# Editing an antibody Fv against Gar1

The starting design is an antibody Fv, a pair of heavy and light variable domains, modeled against Methanobrevibacter Gar1, a component of the H/ACA RNA-protein complex. All structures here are computed, and every effect on binding is a prediction drawn from them rather than a measurement.

Target sequence: MSMNYLGTVLHISNSGKLIARSNTTPPSGAFIYNNDKNKVGKIANVFGPTKKPFIAINLFKSVDKNSFLSADDLYVSLNSQKRKRRGQHGKKKKKKN

Starting design: VH: QVQLQQSGAELVKPGASVKLSCKASGYNFTDYLLYWVKQRPGQGLEWIGEIIPSSGEANFNEKFKSKATLTVDKSSSTAYMQLSSLTSEDSAVYYCTRFRKRTYWGQGTLVTVSA VL: DIQMTQSPASLSVSVGETVTITCRASENIGEGLAWYQQKQGKSPQLLVYAAELLADGVPSRFSGSGSGTQYSLKINSLQSEDFGSYYCQHYYNLPFTFGGGTKLEIK

Computed backbone of the complex, before any changes:
Amino acid sequence: MSMNYLGTVLHISNSGKLIARSNTTPPSGAFIYNNDKNKVGKIANVFGPTKKPFIAINLFKSVDKNSFLSADDLYVSLNSQKRKRRGQHGKKKKKKN
Amino acid sequence: QVQLQQSGAELVKPGASVKLSCKASGYNFTDYLLYWVKQRPGQGLEWIGEIIPSSGEANFNEKFKSKATLTVDKSSSTAYMQLSSLTSEDSAVYYCTRFRKRTYWGQGTLVTVSA
Amino acid sequence: DIQMTQSPASLSVSVGETVTITCRASENIGEGLAWYQQKQGKSPQLLVYAAELLADGVPSRFSGSGSGTQYSLKINSLQSEDFGSYYCQHYYNLPFTFGGGTKLEIK
């Protein structure tokens, strides 16, 4: 499983998203993992400075949002973007809804 | 309190195998991955590999892939590392550690390989 | 594999001095970097994670900095308990390799 360090948790937003700070811009829609390699959600938005972006993450319903502490480490899957990109490019987006 | 209690020192012969243990307490064992580190006398630290206790999946530094085997026993909250085909290069202190911002290290296990 | 080049390998300094130890990664590690202190005969202990954040209980005279491939640990006003070995480690992707270490000795 190919995963790269994303950054650290800041807090839970008012809308219930997990907010993190990163030093790279991750692929949109990528799966997010905690330090123990458990899948916790997907990237919703990337915003703020290009070199040190904020990352909003939609947590899966099975994940307890209160289990996250400030500065907890998060990882991002490289393979989900490759699978998503190949599916979109293979269909040429020309037939996607 | 989080504690990682490692097994005692081992004196073993070249070509043998040894199985080191790391018993965890003070936290939910399956919630955190463990990794193992080698330190030869007077030398630096080397990352051997990691194990995910919930699944038993292990990942290794390529240097150690044929040397080390990592397992867990969830019922006893214990991780194991078996070292095979021992040589003098394997004489070292071996640590288990729970890696997070609140990192905890075992006390280390000295392995001495001597004819 | 990402290689971590740590310098200096050893350093002889006096109590009260300021020390900077550096690590260079062979690739961008996105500040996925930790610093450890190891006193003689003891297990390593975490000092800094995420390149700049102090672990709980670590004195403020320690600070980490850096980004991309270049990282530093700074120790202001050295105390007698600060002598020992220091290691960086990246945790950007597997394997999580260590730097070669820096032995900090009393002059």
């Amino acid at each position: 499983m190919s995963m790269n360090y994303l950054g650290t948790v800041l807090h839970i937003s008012n809308s219930g998203k997990l907010i993190a700070r990163s030093n790279t811009t991750p692929p949109s829609g990528a799966f997010i993992y905690n330090n123990d390699k458990n899948k916790v959600g997907k990237i919703a938005n990337v915003f703020g400075p290009t070199k040190k972006p904020f990352i909003a993450i939609n947590l899966f319903k099975s994940v307890d949002k209160n289990s996250f502490l400030s500065a907890d480490d998060l990882y991002v899957s490289l393979n989900s973007q490759k699978r998503k990109r190949r599916g979109q490019h293979g269909k040429k987006k020309k037939k996607k809804n | 309190q989080v504690q990682l209690q490692q097994s005692g020192a081992e004196l073993v012969k070249p070509g043998a195998s040894v199985k080191l243990s790391c018993k965890a307490s003070g936290y939910n064992f399956t919630d955190y991955l463990l990794y193992w580190v080698k330190q030869r006398p007077g030398q630096g630290l080397e990352w051997i590999g990691e194990i995910i206790p919930s699944s038993g999946e292990a990942n290794f530094n390529e240097k150690f892939k044929s040397k080390a085997t990592l397992t867990v026993d969830k019922s006893s909250s214990t991780a194991y590392m078996q070292l095979s085909s021992l040589t003098s290069e394997d004489s070292a202190v071996y640590y288990c550690t729970r890696f997070r911002k609140r990192t905890y290290w075992g006390q280390g296990t000295l392995v001495t390989v001597s004819a | 594999d990402i290689q971590m080049t740590q310098s200096p390998a050893s350093l002889s300094v006096s109590v009260g001095e300021t020390v900077t130890i550096t690590c260079r990664a062979s690739e961008n590690i996105g500040e996925g970097l930790a610093w450890y202190q190891q006193k003689q005969g003891k297990s390593p202990q975490l000092l800094v994670y995420a390149a700049e954040l102090l672990a709980d209980g670590v004195p403020s005279r320690f600070s980490g900095s850096g980004s991309g491939t270049q990282y530093s640990l700074k120790i202001n006003s050295l105390q007698s308990e600060d002598f020992g070995s220091y290691y960086c480690q990246h945790y950007y992707n597997l394997p999580f390799t260590f730097g070669g270490g820096t032995k900090l000795e009393i002059k």

Numbering runs sequentially along each chain, not by an antibody scheme. The heavy CDRs meet the target's N35–K37 loop, where heavy E50 forms a salt bridge with K37, and also reach target S70 and D72. The light chain lies against target N4, Y5, N23, K52, A71 and Y75. Each mutant is made from the current lead, initially this design, and compared with it.

1. Q: Heavy L33 in CDR-H1 packs against target K37 and hydrogen-bonds through its backbone to D36. Heavy K101 in CDR-H3 pairs with target D72 and bonds to the S70 backbone. Is predicted binding tighter or looser after heavy L33P and K101E?

A: Far looser, and the model cannot place the mutant reliably. Glutamate may repel D72, and proline may distort CDR-H1, but their effects cannot be separated.

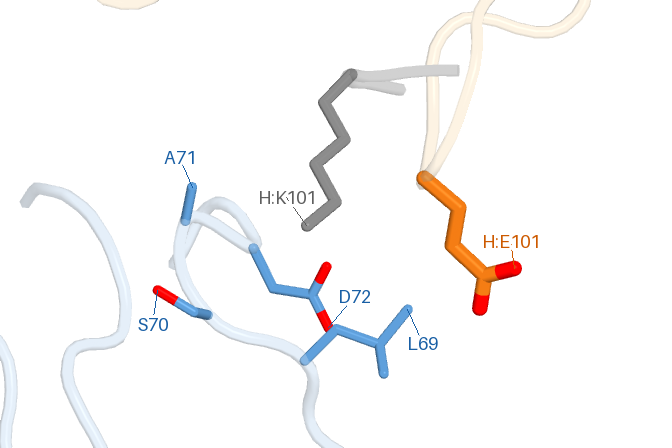
Heavy K101E, overlaid on the earlier pose, near target L69–D72, with the old side chain gray, the new one orange and target residues blue. Only one of the repeated predictions is pictured each time, with dashes for its possible hydrogen bonds; the description keeps to bonds found in a majority of the models.

2. Q: Heavy K101 bonds to target S70 and D72. Can heavy K101R out-bind the current lead in the model?

A: No, it ties, and lysine stays. Arginine keeps the D72 salt bridge and trades the S70 bond for packing against target L69 and A71. Either positive side chain seems to suit this spot.

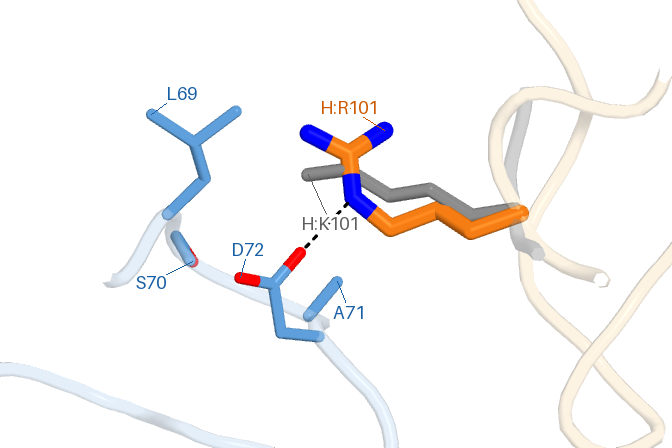
Heavy K101R beside target L69, S70, A71 and D72.

3. Q: Light Y92 in CDR-L3 lies against target N4 and Y5, hydrogen-bonding to N4 and, backbone to backbone, to Y5. True or false: light Y92L would boost predicted affinity.

A: False; it drops sharply, with no dependable pose. Leucine lacks both the flat ring and the hydroxyl, which may help seat the loop against this target strand.

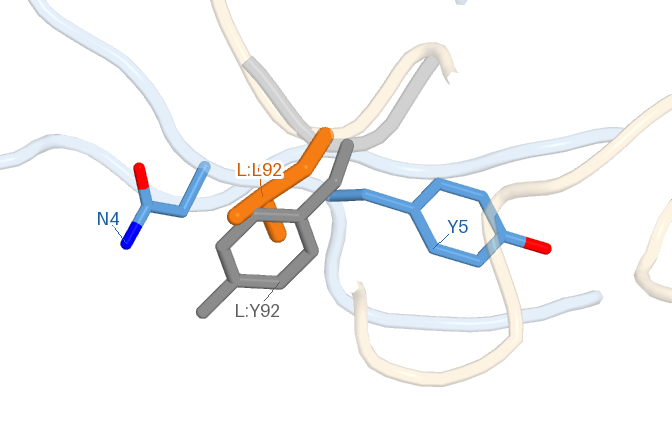
Light Y92L beside target N4 and Y5.

4. Q: Heavy I52 in CDR-H2 rests against target K37, and light Y92 against N4 and Y5. Suppose someone swapped in heavy I52L and light Y92R. Would that upgrade predicted binding?

A: No, a large downgrade, and the pose is uncertain. Losing the tyrosine could explain it, as in mutant 3, though the reshaped heavy side chain may contribute.

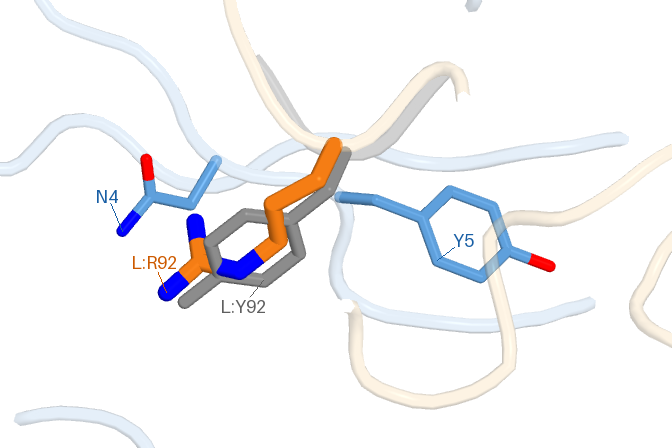
Light Y92R, overlaid on the earlier pose, near target N4 and Y5.

5. Q: In CDR-H1, heavy Y32 only grazes target D36, while heavy L33 bonds to D36 through its backbone and packs against K37. Tighter or looser modeled binding after heavy Y32H and L33V?

A: Tighter, and both edits enter the current lead. Histidine hydrogen-bonds to D36 and packs against it. Valine keeps the backbone bond and now packs against D36 instead of K37. The smaller pair probably fits the aspartate more closely, though neither earns the credit alone.

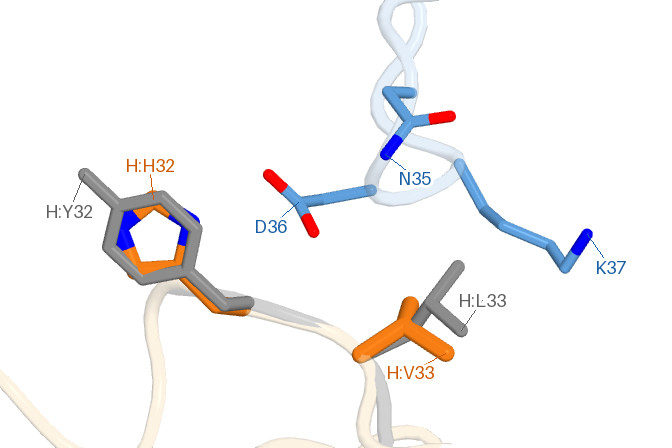
Heavy Y32H and L33V beside target N35, D36 and K37.

6. Q: Heavy H32 touches and hydrogen-bonds to target D36. Is heavy H32R predicted to out-bind the current lead?

A: No, they are about even, so histidine remains. Arginine packs against D36 and forms a salt bridge, apparently just replacing one useful polar contact with another.

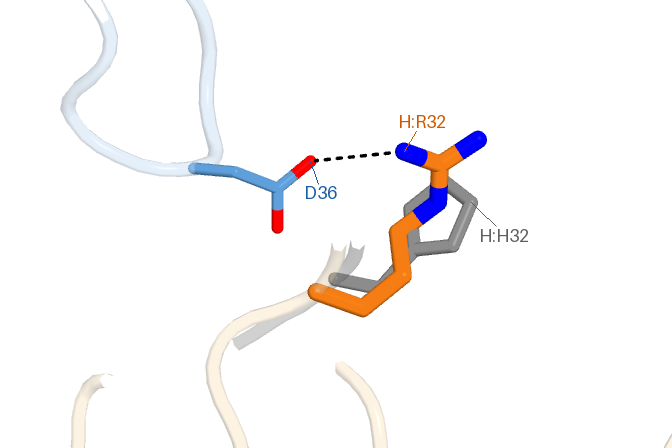
Heavy H32R beside target D36.

7. Q: Light G30 in CDR-L1 brushes target Y5 and N23, and framework residue light Y49 packs against target A71. True or false: light G30R with Y49W would raise computed affinity.

A: False; it goes down. Arginine packs against target N23 and T24 and makes a backbone hydrogen bond to N23, while tryptophan still meets A71. These contacts do not explain the loss.

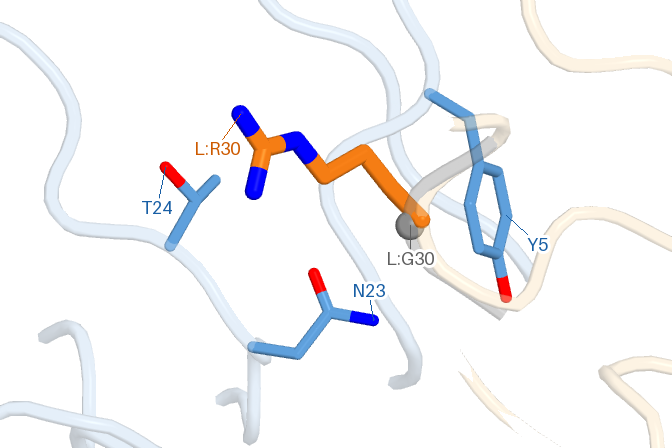
Light G30R beside target Y5, N23 and T24.

8. Q: Heavy F99 in CDR-H3 hydrogen-bonds through its backbone to target N35. Would swapping in heavy F99R be an upgrade for predicted binding?

A: Yes, an upgrade, and it becomes the current lead. Arginine keeps that bond, adds hydrogen bonds to target N35 and Y75, and forms a salt bridge with D73. A long, positive side chain likely suits this polar, acidic patch better than a nonpolar ring.

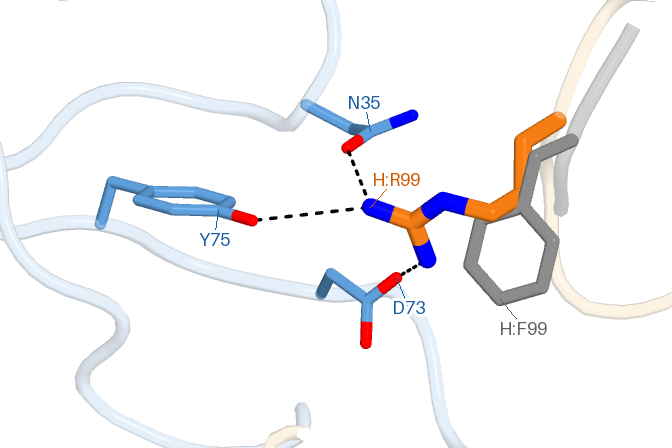
Heavy F99R beside target N35, D73 and Y75.

9. Q: Light F96 in CDR-L3 makes only glancing contact with target Y75. Does the model expect tighter or looser binding after light F96Y?

A: Looser, so the current lead stands. Tyrosine adds a hydroxyl and hydrogen-bonds to target K37, which looks helpful and leaves the decline unexplained.

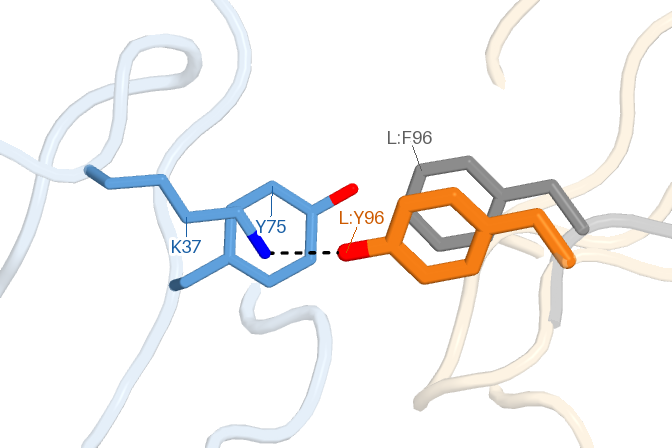
Light F96Y beside target K37 and Y75.

10. Q: In the current lead, heavy R100 forms the salt bridge with target D72, and heavy K101 bonds to the S70 backbone. Can heavy R100G with K101R bind better in the model?

A: No, it ties and is set aside. Glycine merely skims target N35, and the new arginine sits loosely beside L69–D72. Since losing both bonds costs so little, neither appears essential here.

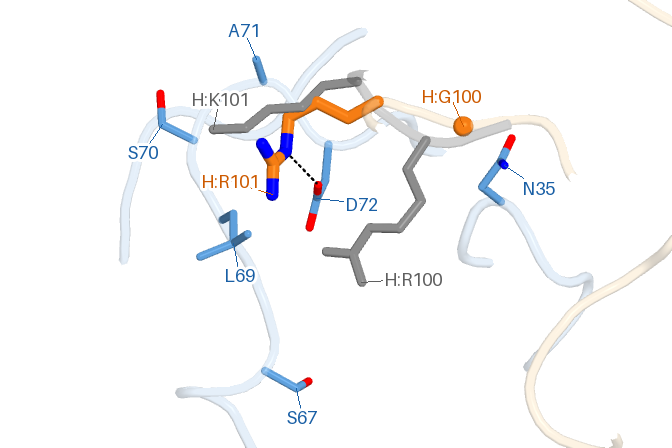
Heavy R100G and K101R near target N35, S67 and L69–D72.

11. Q: Light Y49 packs against target A71. Light Y91 in CDR-L3 packs against target Y5 and makes a backbone hydrogen bond to Y75. True or false: light Y49D with Y91D would boost expected affinity.

A: False; it plunges, and no trustworthy pose emerges. The pair removes aromatic surface and brings negative charge near target D72 and D73, either of which could be costly.

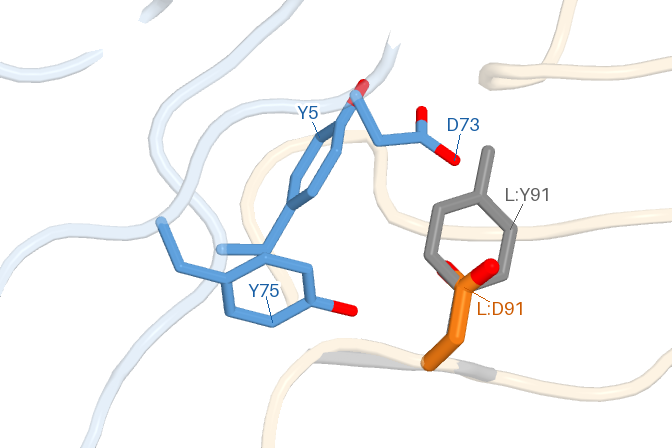
Light Y91D, overlaid on the earlier pose, near target Y5, D73 and Y75.

12. Q: Light E31 in CDR-L1 touches target N23 and pairs with K52, while light A50 in CDR-L2 just reaches target Y5 and T8. Suppose light E31W and A50W were swapped in. Would modeled binding benefit?

A: No, it is a large downgrade. Light W31 packs against N23 and K52, light W50 against target Y5, T8, R21, S22 and K52, and heavy K101 picks up target L69. But the K52 salt bridge goes, as does the heavy H32 bond to target D36. The bulky rings may shift the whole Fv.

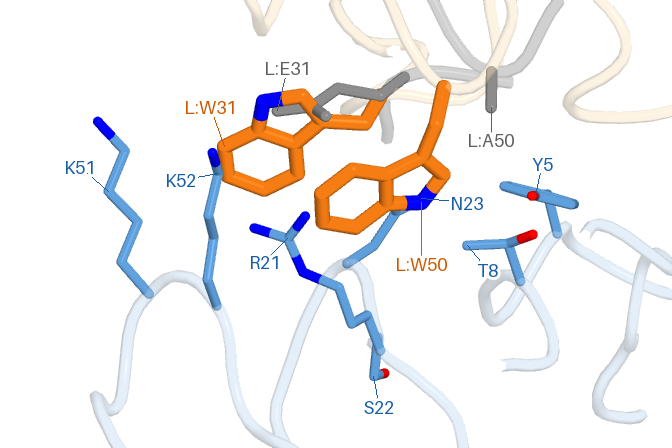
Light E31W and A50W among target Y5, T8, R21–N23, K51 and K52.

13. Q: Heavy T103 in CDR-H3 has no lasting target contact, and light F96 grazes target Y75. Tighter or looser predicted binding after heavy T103S and light F96Y?

A: Tighter, and both edits join the current lead. Light Y96 again bonds to target K37, and serine still makes no steady contact. Heavy R100 gains packing against target N35 and L69 and a bond to the S67 backbone. Heavy R99 gives up its side-chain bonds to N35 and Y75, and light E31 its salt bridge with K52. Only T103S separates this from mutant 9, so serine seems to help indirectly, perhaps by letting CDR-H3 resettle. It is never tested without F96Y.

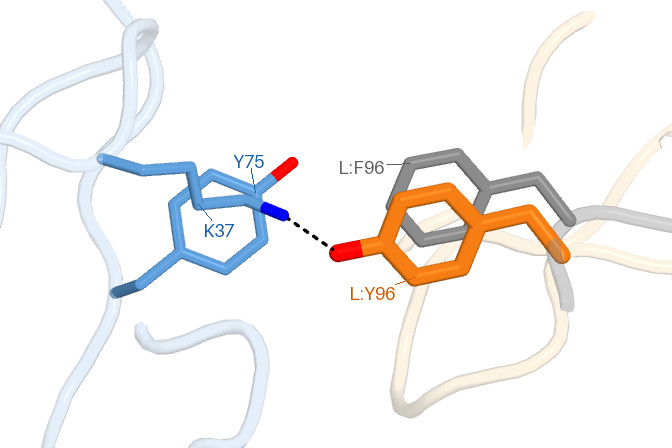
Light F96Y near target K37 and Y75.

14. Q: Light Y49 now packs against target A71 and D73 and bonds to the A71 backbone. Light L53 in CDR-L2 brushes target T8 and A71. Can light Y49R with L53A out-bind the current lead in the model?

A: No, it draws level and is not kept. Arginine preserves the A71 bond and pairs with D73, while alanine falls out of contact. Light E31 regains target K52, but heavy R99 loses D73, suggesting that the arginines compete for one partner.

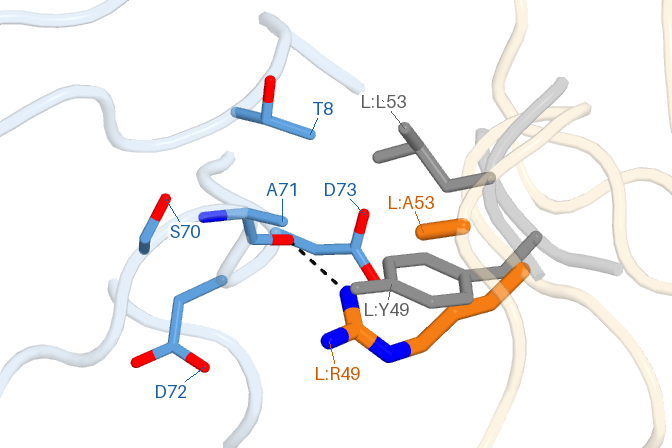
Light Y49R and L53A near target T8 and S70–D73.

15. Q: Light E31 packs against target N23 and hydrogen-bonds to it. True or false: light E31Y would increase predicted affinity.

A: False; it decreases. Tyrosine packs against target S22, N23 and K52 without the hydrogen bond. Heavy E50 gains packing against target K37, but heavy H32 and V33 lose their bonds to D36. As in mutant 12, a large ring here may disturb the distant heavy-chain contacts.

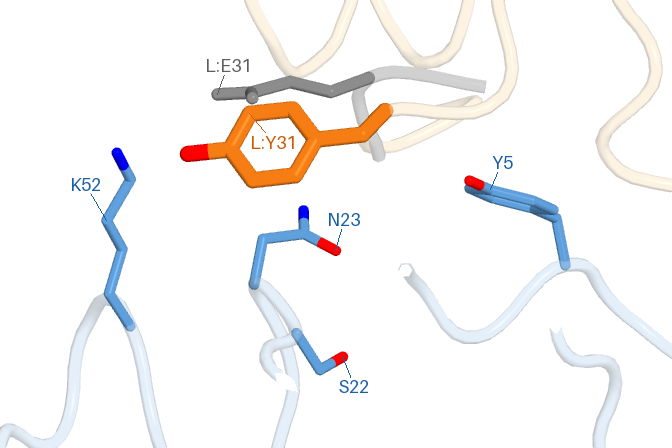
Light E31Y beside target Y5, S22, N23 and K52.

16. Q: Heavy S54 in CDR-H2 skims target N38. Heavy R99 pairs with target D73 and keeps its backbone bond to N35. Would heavy S54D with R99N be an upgrade for computed binding?

A: No, a downgrade. The aspartate finds no steady partner, the asparagine only grazes target N35 and D36, and heavy R100 loses its contacts with N35, S67 and L69. Restored bonds from heavy K101 to D72, light E31 to K52 and light Y91 to Y75 do not compensate. Losing arginine's reach and charge is a plausible cause, though S54D may share the blame.

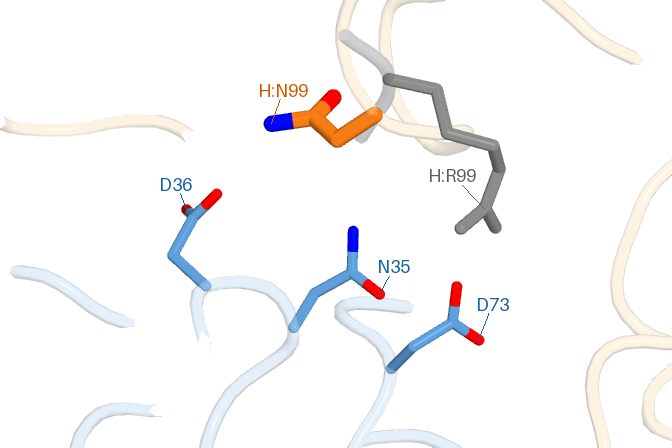
Heavy R99N near target N35, D36 and D73.

17. Q: Light G32 in CDR-L1 lightly touches target Y5, as light L53 does T8 and A71. Is modeled binding tighter or looser after light G32D and L53M?

A: Much looser, with no reliable placement. There may be no room for a charged side chain where glycine sits, but the methionine's part is unknown.

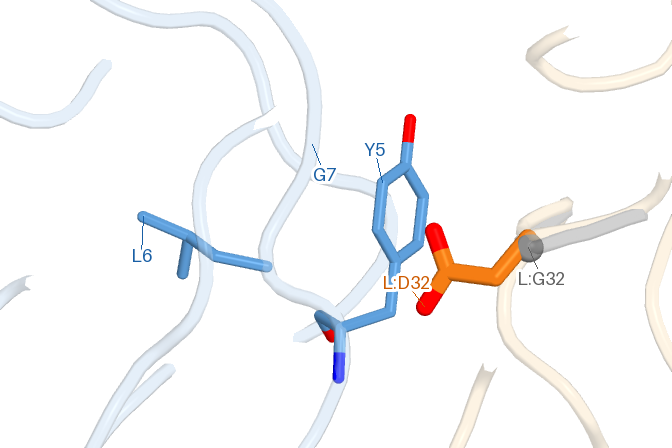
Light G32D, overlaid on the earlier pose, near target Y5, L6 and G7.

18. Q: Light L53 brushes target T8 and A71, and light Y96 hydrogen-bonds to target K37. Is light L53E with Y96G predicted to beat the current lead?

A: No, it falls far short. Neither new residue holds a target contact. Light E31 recovers target K52, but heavy R100 loses its packing against N35, heavy K101 its packing against L69, and light Y49 its bond to A71. Removing the ring may leave a cavity, and glutamate may be unwelcome near the acidic patch.

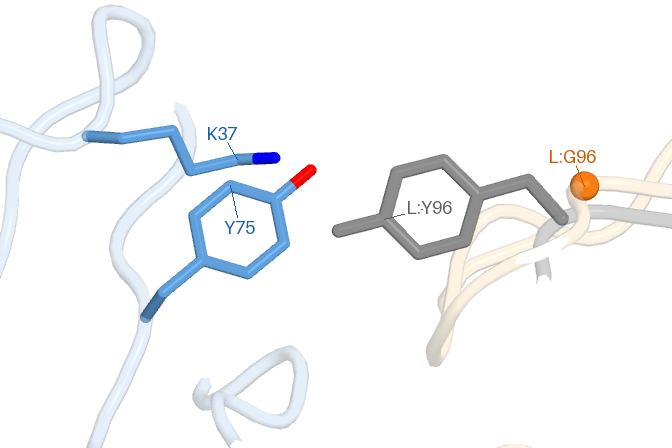
Light Y96G near target K37 and Y75.

The best design overall is mutant 13, carrying heavy Y32H, L33V, F99R and T103S and light F96Y. Its interface is modeled with confidence, and its predicted binding is far better than the starting design's.

Final design: VH: QVQLQQSGAELVKPGASVKLSCKASGYNFTDHVLYWVKQRPGQGLEWIGEIIPSSGEANFNEKFKSKATLTVDKSSSTAYMQLSSLTSEDSAVYYCTRRRKRSYWGQGTLVTVSA VL: DIQMTQSPASLSVSVGETVTITCRASENIGEGLAWYQQKQGKSPQLLVYAAELLADGVPSRFSGSGSGTQYSLKINSLQSEDFGSYYCQHYYNLPYTFGGGTKLEIK

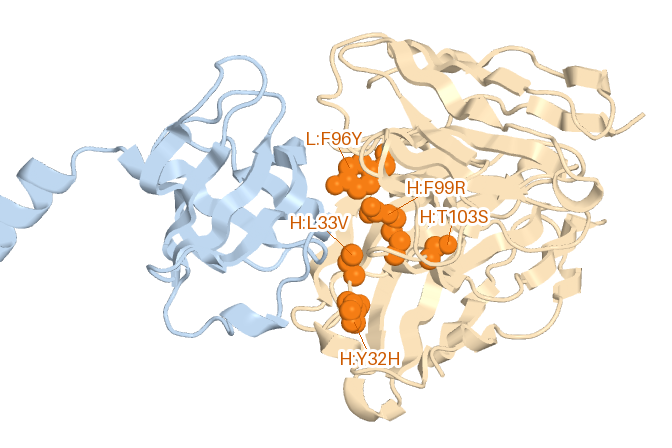
The final complex, with the target pale blue, the binder pale orange and side chains that differ from the start shown as orange spheres.

What does this target want from a binder? At its N35–K37 loop, the predictions favor a hydrogen-bond donor, histidine or arginine, at heavy 32 and a compact valine at heavy 33, both meeting D36. Heavy E50 and I52 flank target K37, joined by light Y96, which is favored only alongside heavy S103. Around target D72 and D73 they favor positive charge, especially arginine at heavy 99, with more latitude at heavy 100 and 101.

On the light chain, they favor tyrosine at 92 against target N4 and Y5. They also support keeping Y91 against target Y5, D73 and Y75, a side chain at 49 that can bond to the A71 backbone, and E31 beside N23. They disfavor large rings at light 31 and, on the evidence of paired edits only, new acidic residues near target D72 and D73, replacing the small residues at light 30, 32 and 50, and stripping the ring from light 96. Added contacts alone are a poor guide, since a local gain can come with losses across the interface.